# Mutating a minibinder against an Aspergillus CENP-V/GFA domain-containing protein

The target is a CENP-V/GFA domain-containing protein from Aspergillus.

Target sequence: MPLSGHCLCKAVTYTVDVDAPLIVGYDHCDDCQRQSGSTYSLVAVVPKDKLTVKGPIKKWSGTGSSGHAVHRLFCSDCGSPIAHDPDAAPEIIALKAGTFDTEIKKNLKPDTEIWTVSKLPFCQEHLEKPFKNMPE

Starting binder sequence: QSERLRKKRAKFEISLRELIKSDDPKDIARRMRELMKTPEDREIFVRVLIRYSGPSGATNQLIKLIQNGDFEGAALAFLLDFHLNSIMSQ

Modelled complex:
């Protein structure tokens, strides 16, 4: 069954023609905290060529830790963060999993936790073996 | 038979190390397809992958995609498993 979701105001909708994301992860990086306005993001990484987006989406581009651009997508009507799109891996895109339809996001099984060096001190690690990658 | 399996496992260990060097998912998919022609090949490769990565290193999705012969999806999942920090933004 394809995945699907929408922004808060429902003007942006998307589908992903996959059974499951490639990775579902807790992303504690500082930029993800700022983009989401939250203590971390839950992200679902999917093949970009399987993603179809409709509606008033906009992007803002910054430079990631790799030196490559990262494009951050959001609804221009309501501001909901939708995704980040790293040029370092142009074949994939990281969806903000909180924007999946409720039945989909309730059944996600997070398997990755990244940027724990940037984790806020009052947050606990959600996985027994968090991702070992460290910031530079 | 035992010798055949040992040789194939050794070949797959070498192939895994070469696959890790690639940052091109099309190249990874092509090499996986050439390497794994049968369901038995996929299962042997999955065992090699798990042993190399440890139980927390290879995701369930990567394993499932390899087992199903979906090498285009598997290549993307593989790239994420081995290059995540260079892909995900700060």

All structures and effects on binding described here are a prediction model's best guesses, not measurements.

## Round 1: L80->A

Q: The binder's L80, in helix 5, rests against the target's L22, I23 and V45. What does L80->A do?

A: The variant is superior by the score and becomes the working design. A80 only grazes the target's I23 and V45, but the binder's A77 now meets L22, and its T59 reaches I23 and D111. The smaller side chain probably lets neighbouring residues settle closer.

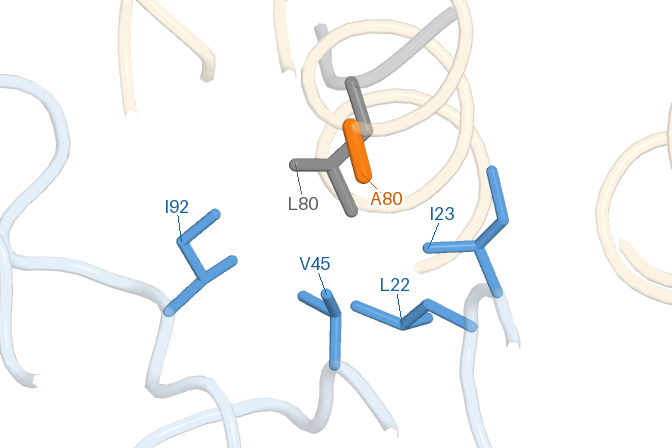
L80->A near the target's L22, I23, V45 and I92, with the old side chain gray, the new one orange and target residues blue. The close-ups each come from a single predicted structure, whose polar contacts are dashed; the text follows the consensus of the predictions, so the two can differ.

## Round 2: G57->P

Q: The binder's G57, in helix 4, has no lasting contact with the target. How does G57->P fare?

A: It is inferior by the score and is dropped. P57 brushes the target's K129, while the binder loses T59's contact with D111 and N85's backbone hydrogen bond to W115. Proline restricts the backbone, which may shift the binder unfavorably in this sequence context.

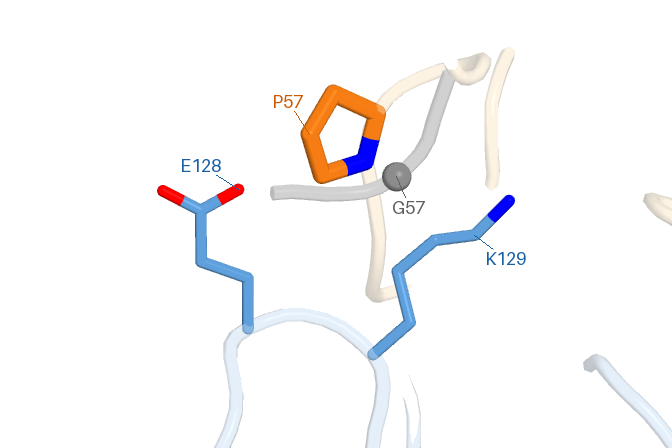
G57->P beside the target's E128 and K129.

## Round 3: L76->M

Q: In helix 5, the binder's L76 lies against the target's L22, P47 and I92. What follows from L76->M?

A: The score rates methionine inferior, so leucine stays. The model cannot place this binder with confidence. Both residues are hydrophobic, which suggests that leucine's branched shape matters too.

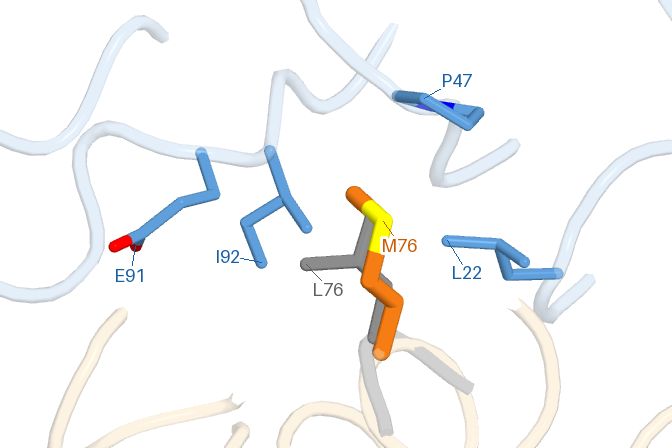
L76->M with the target's L22, P47, E91 and I92.

## Round 4: Q61->A, L65->I and I87->L

Q: The binder's Q61 leans on the target's L22, its L65 grazes the same residue, and its I87 contacts P86, A89 and I92. What if Q61->A, L65->I and I87->L come together?

A: The trio is far inferior by the score and is discarded. No reliable binding arrangement emerges, and the blame cannot be assigned to any one mutation.

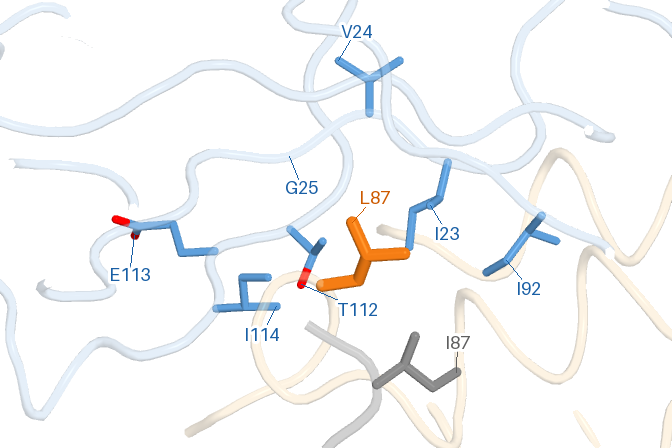
I87->L, laid onto the earlier design's pose, with the target's I23, V24, G25, I92 and T112 to I114.

## Round 5: Q61->W

Q: The binder's Q61 sits in helix 4, against the target's L22. What comes of Q61->W?

A: By the score, tryptophan is far inferior, and glutamine remains. The binder's placement becomes uncertain. The large ring may not fit where glutamine does, even beside a hydrophobic partner.

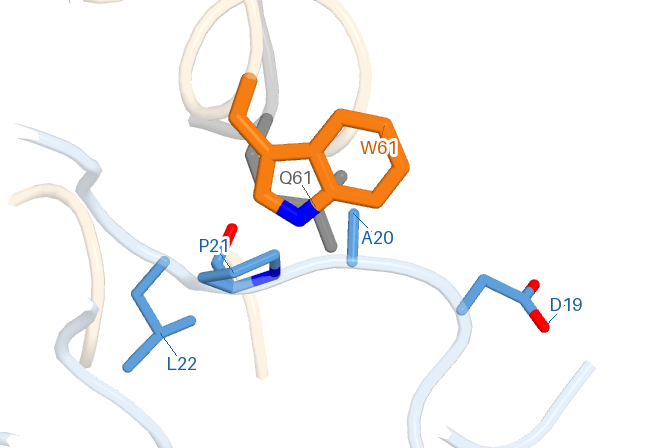
Q61->W near the target's D19, A20, P21 and L22.

## Round 6: G73->Y

Q: The binder's G73, in helix 5, makes only glancing contact with the target's L22. What does G73->Y bring?

A: This variant is superior by the score and takes over as the working design. Y73 lies against the target's P47 and K50. The binder's L76 lets go of L22, and its S89 loses a hydrogen bond to S65 and contact with W115. The ring likely compensates by covering proline and lysine surface that glycine cannot reach.

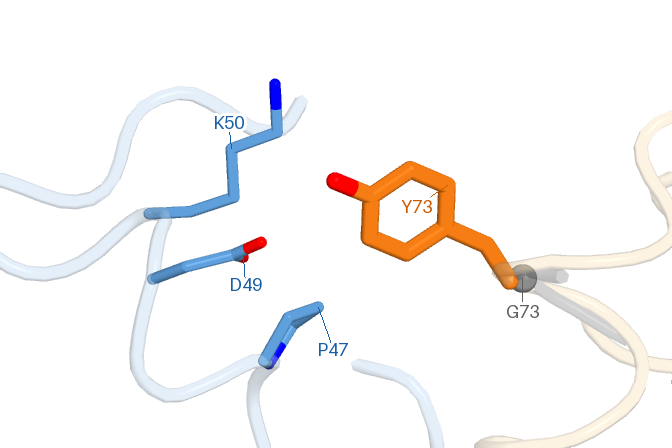
G73->Y with the target's P47, D49 and K50.

## Round 7: L76->E

Q: The binder's L76 now touches the target's P47, E91 and I92. How does L76->E compare?

A: It is far inferior by the score and is not kept. The model finds no convincing placement. Glutamate would put a negative charge against two nonpolar residues and near the acidic E91, a likely mismatch.

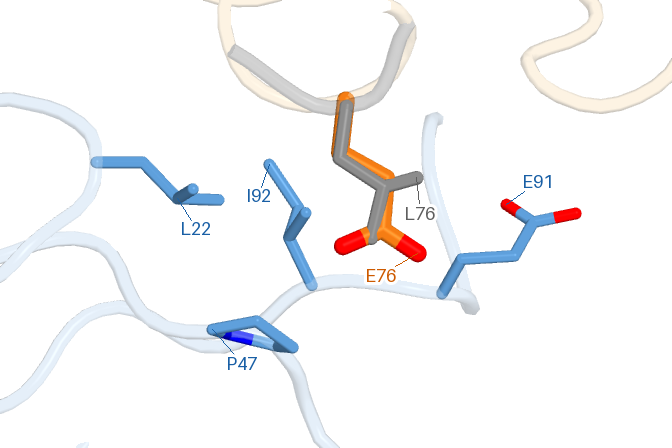
L76->E, laid onto the earlier design's pose, among the target's L22, P47, E91 and I92.

## Round 8: K64->I

Q: From helix 4, the binder's K64 forms a salt bridge with the target's D19. What is the effect of K64->I?

A: The result is inferior by the score, so lysine stays. I64 holds no regular contact with the target, and losing the charge pair is the likely cost.

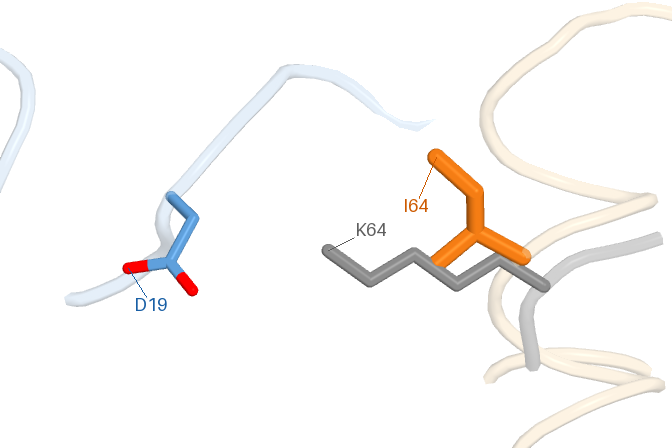
K64->I opposite the target's D19.

## Round 9: K64->S

Q: With the binder's K64 still paired to the target's D19, what about K64->S?

A: Serine also proves inferior by the score and is set aside. S64 does not engage the target, although the binder's L76 gains contact with L22 and its A80 with I23. A hydrophobic and a polar replacement both fall short, pointing to lysine's charge and reach.

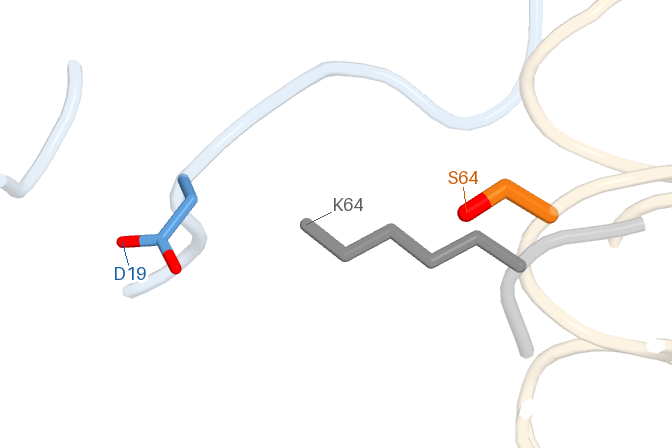
K64->S across from the target's D19.

## Round 10: S56->A, A80->G and Q90->D

Q: The binder's loop residue S56 has no regular partner, and its A80 skims the target's I23 and V45. Its terminal Q90 touches the target's C29 and hydrogen-bonds with S118 and the backbones of D30 and S65. What do S56->A, A80->G and Q90->D do together?

A: They are far inferior by the score, and none is retained. The predicted complex becomes unreliable. Glycine might loosen helix 5, or aspartate might be repelled near the target's D30, but the causes cannot be separated.

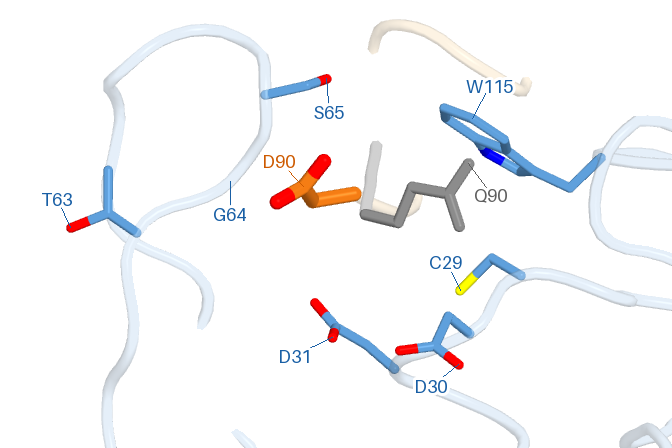
Q90->D with the target's C29 to D31, T63 to S65, and W115.

## Round 11: I87->V

Q: Near the end of helix 5, the binder's I87 nestles against the target's P86, A89 and I92. How does I87->V turn out?

A: The score puts it far inferior to the working design, which keeps isoleucine. No trustworthy placement is found. Valine is just one carbon smaller, so this version of the binder seems to depend on filling that hydrophobic patch.

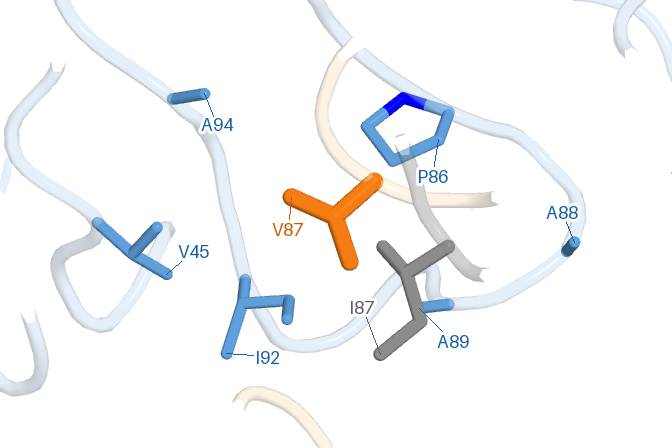
I87->V among the target's V45, P86, A88, A89, I92 and A94.

## Round 12: L16->I, D81->I and I87->V

Q: The binder's L16, in helix 1, has no persistent target contact, its D81 grazes the target's I23, and its I87 meets P86, A89 and I92. What happens with L16->I, D81->I and I87->V?

A: The combination is far inferior by the score and is abandoned. Again the model is unsure where the binder sits. I87->V could account for this alone, so little is learned about the other two mutations.

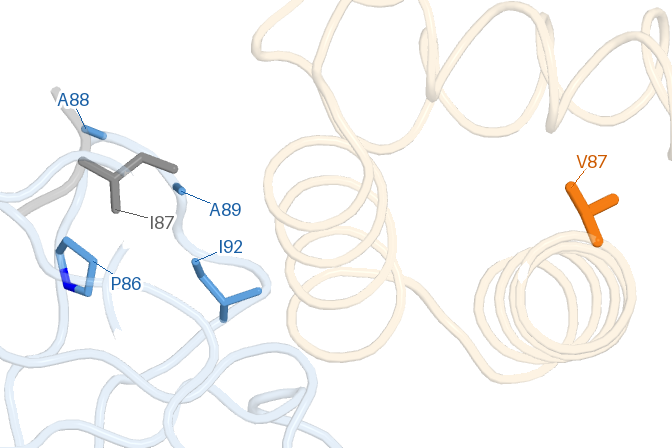
I87->V, laid onto the earlier design's pose, with the target's P86, A88, A89 and I92.

## Round 13: N85->E

Q: The binder's N85, in helix 5, rests on the target's I114. Where does N85->E lead?

A: It leads to a design that is superior by the score and becomes the working design. E85 touches the target's I114, W115 and F131. Its backbone hydrogen-bonds to W115, and its side chain bonds to that residue's backbone. Glutamate's extra length probably lets its carbons lie along the nonpolar surface while its tip finds a polar partner.

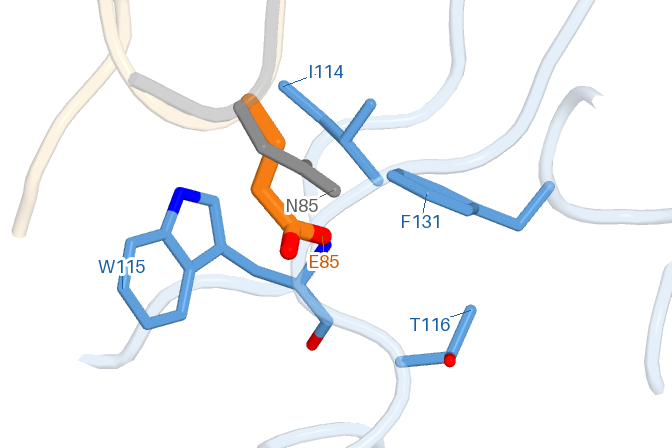
N85->E beside the target's I114, W115, T116 and F131.

## Round 14: I20->R

Q: The binder's I20, in helix 1, makes no consistent contact with the target. What does I20->R change?

A: Arginine is far inferior by the score and is not adopted. R20 finds no partner either, yet the binder shifts. Its N60 gains hydrogen bonds to the target's D111, while its Y73 loses a hydrogen bond and contact with D49, and its L76 leaves I92. The effect appears indirect, perhaps through disturbed packing within the binder.

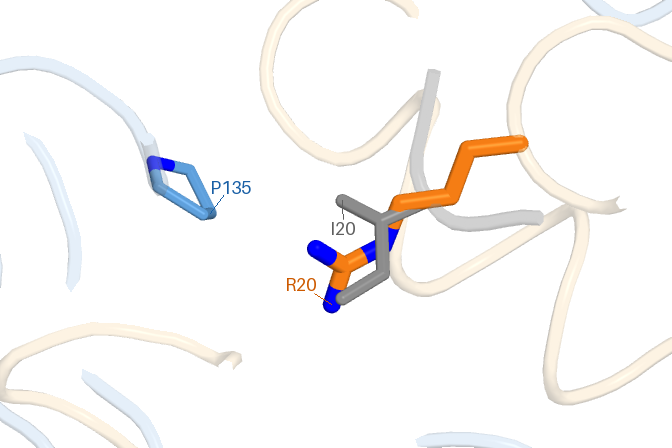
I20->R with the target's P135.

## Round 15: L76->V

Q: The binder's L76 sits among the target's P47, E91 and I92. How does L76->V do?

A: By the score it is far inferior, and leucine is kept. V76 reaches only the target's E91, and the binder's T59, A77 and M88 lose contact with I23, L22 and V43, respectively. Valine is probably too short. With methionine and glutamate also falling behind, the site seems to need leucine's shape as well as its hydrophobicity.

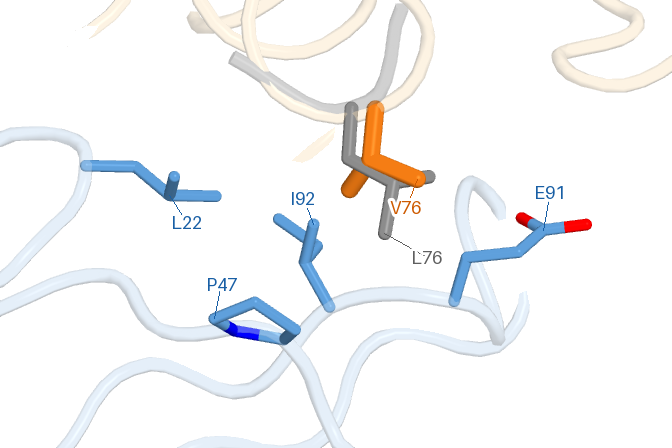
L76->V near the target's L22, P47, E91 and I92.

## Round 16: I87->N

Q: The binder's I87 still lies against the target's P86, A89 and I92. What results from I87->N?

A: The variant comes out far inferior by the score and is dropped. Its position on the target is poorly defined. A polar amide likely suits these three nonpolar side chains badly.

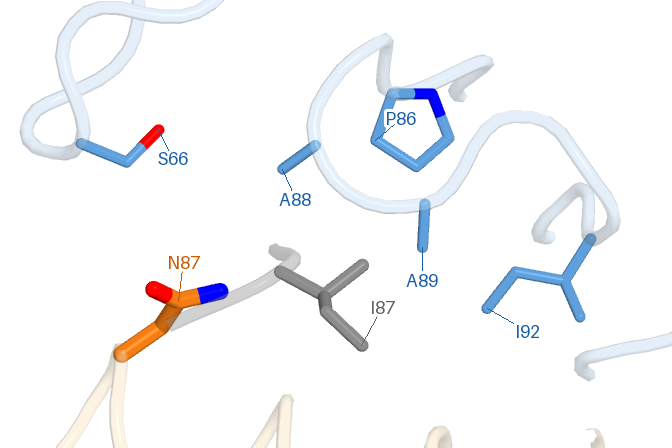
I87->N, laid onto the earlier design's pose, with the target's S66, P86, A88, A89 and I92.

## Round 17: Q61->R

Q: The binder's Q61 continues to touch the target's L22. What does the model make of Q61->R?

A: It is far inferior by the score, so glutamine stays. R61 keeps the contact with L22 and adds a salt bridge to the target's D19. The binder's A80 gains contact with I23, while its Y73 loses contact with D49. These changes do not readily explain so large a drop, and they show that an extra salt bridge need not help.

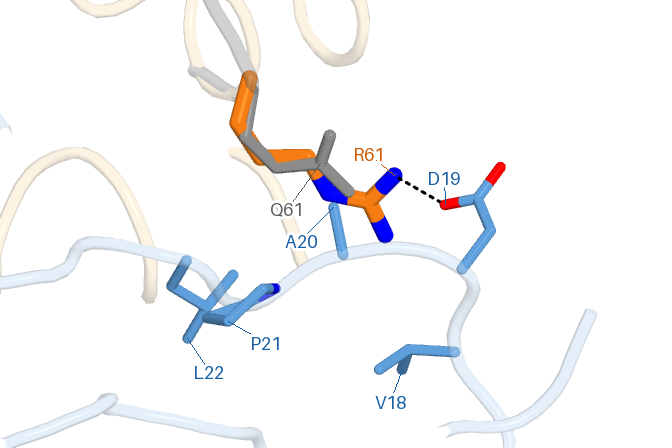
Q61->R alongside the target's V18, D19, A20, P21 and L22.

## Round 18: Y52->M, S53->A and T59->V

Q: In helix 3, the binder's Y52 rests on the target's P135 and its S53 skims N133. In helix 4, its T59 touches I23 and D111. What follows from Y52->M, S53->A and T59->V?

A: The score finds the set far inferior, and the working design is unchanged. None of the new residues holds on to the target, and the binder's I87 loses contact with P86. These losses plausibly explain the decline, though each mutation's share is unknown.

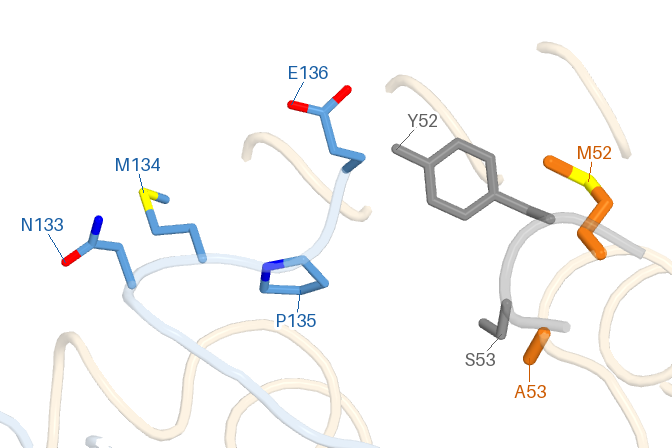
Y52->M and S53->A near the target's N133, M134, P135 and E136.

## Round 19: G57->P, A58->S and I87->V

Q: The binder's G57 now makes a backbone hydrogen bond to the target's K132, which its A58 grazes. Its I87 contacts P86, A89 and I92. How do G57->P, A58->S and I87->V fare together?

A: They are superior by the score, and all three enter the working design. P57 lies against the target's K109 and D111. S58 touches I23 and hydrogen-bonds to K129 and D111, bonding to the latter through its backbone as well. V87 retains only A89. The binder's S56 gains a hydrogen bond to D111 and its A80 meets I23, while its T59 leaves I23 and its M88 leaves V43.

G57->P and I87->V were each inferior alone in earlier designs. The new polar network may offset the smaller side chain at 87, but A58->S is never tried alone and the background has changed, so the credit belongs to the combination.

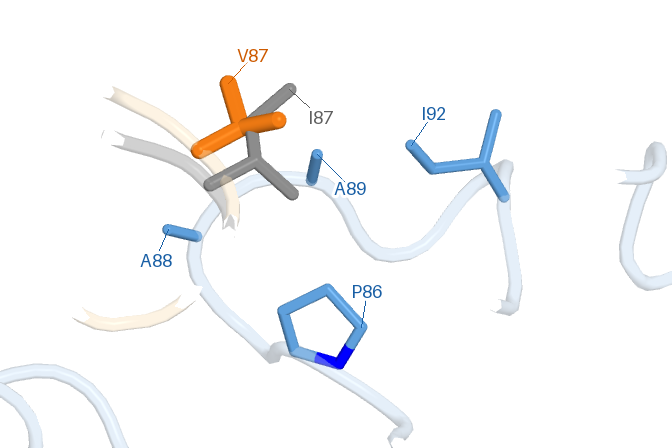
I87->V with the target's P86, A88, A89 and I92.

## The final design

The design from round 19 is the best overall. It carries G57->P, A58->S, G73->Y, L80->A, N85->E and I87->V, is far superior to the starting design by the score, and has a confidently predicted interface.

Final binder sequence: QSERLRKKRAKFEISLRELIKSDDPKDIARRMRELMKTPEDREIFVRVLIRYSGPSPSTNQLIKLIQNGDFEYAALAFLADFHLESVMSQ

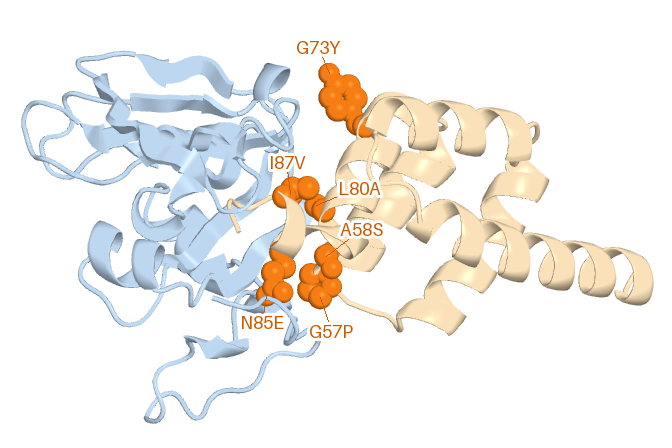
The final complex, with the target pale blue, the binder pale orange and the side chains that differ from the start as orange spheres.

## What this target wants from a binder

The predictions favor a closely fitted, largely hydrophobic face on binder helix 5. That means leucine at 76 against the target's P47, E91 and I92, a small alanine at 80 over I23, and tyrosine at 73 covering P47 and K50 while hydrogen-bonding to D49. The binder's L84 and M88, never varied, add contacts around the target's I114. Binder position 87 favors a branched nonpolar residue near the target's A89: isoleucine, or valine in the design that also has P57 and S58.

Around this face, the predictions favor specific polar partners. The binder's K64 pairs with the target's D19, and its E85 bonds to the backbone of W115. Its S56, P57 and S58 gather around the target's D111, with S58 also reaching K129.

The modelled results argue against methionine, valine or glutamate at binder position 76, asparagine at 87, and removing the charge at 64. They also disfavor replacing the binder's Q61 with bulky tryptophan or arginine, or putting arginine at 20, although that position does not touch the target. Mutations are best judged in context, since two that lower the score separately both appear in the best predicted design.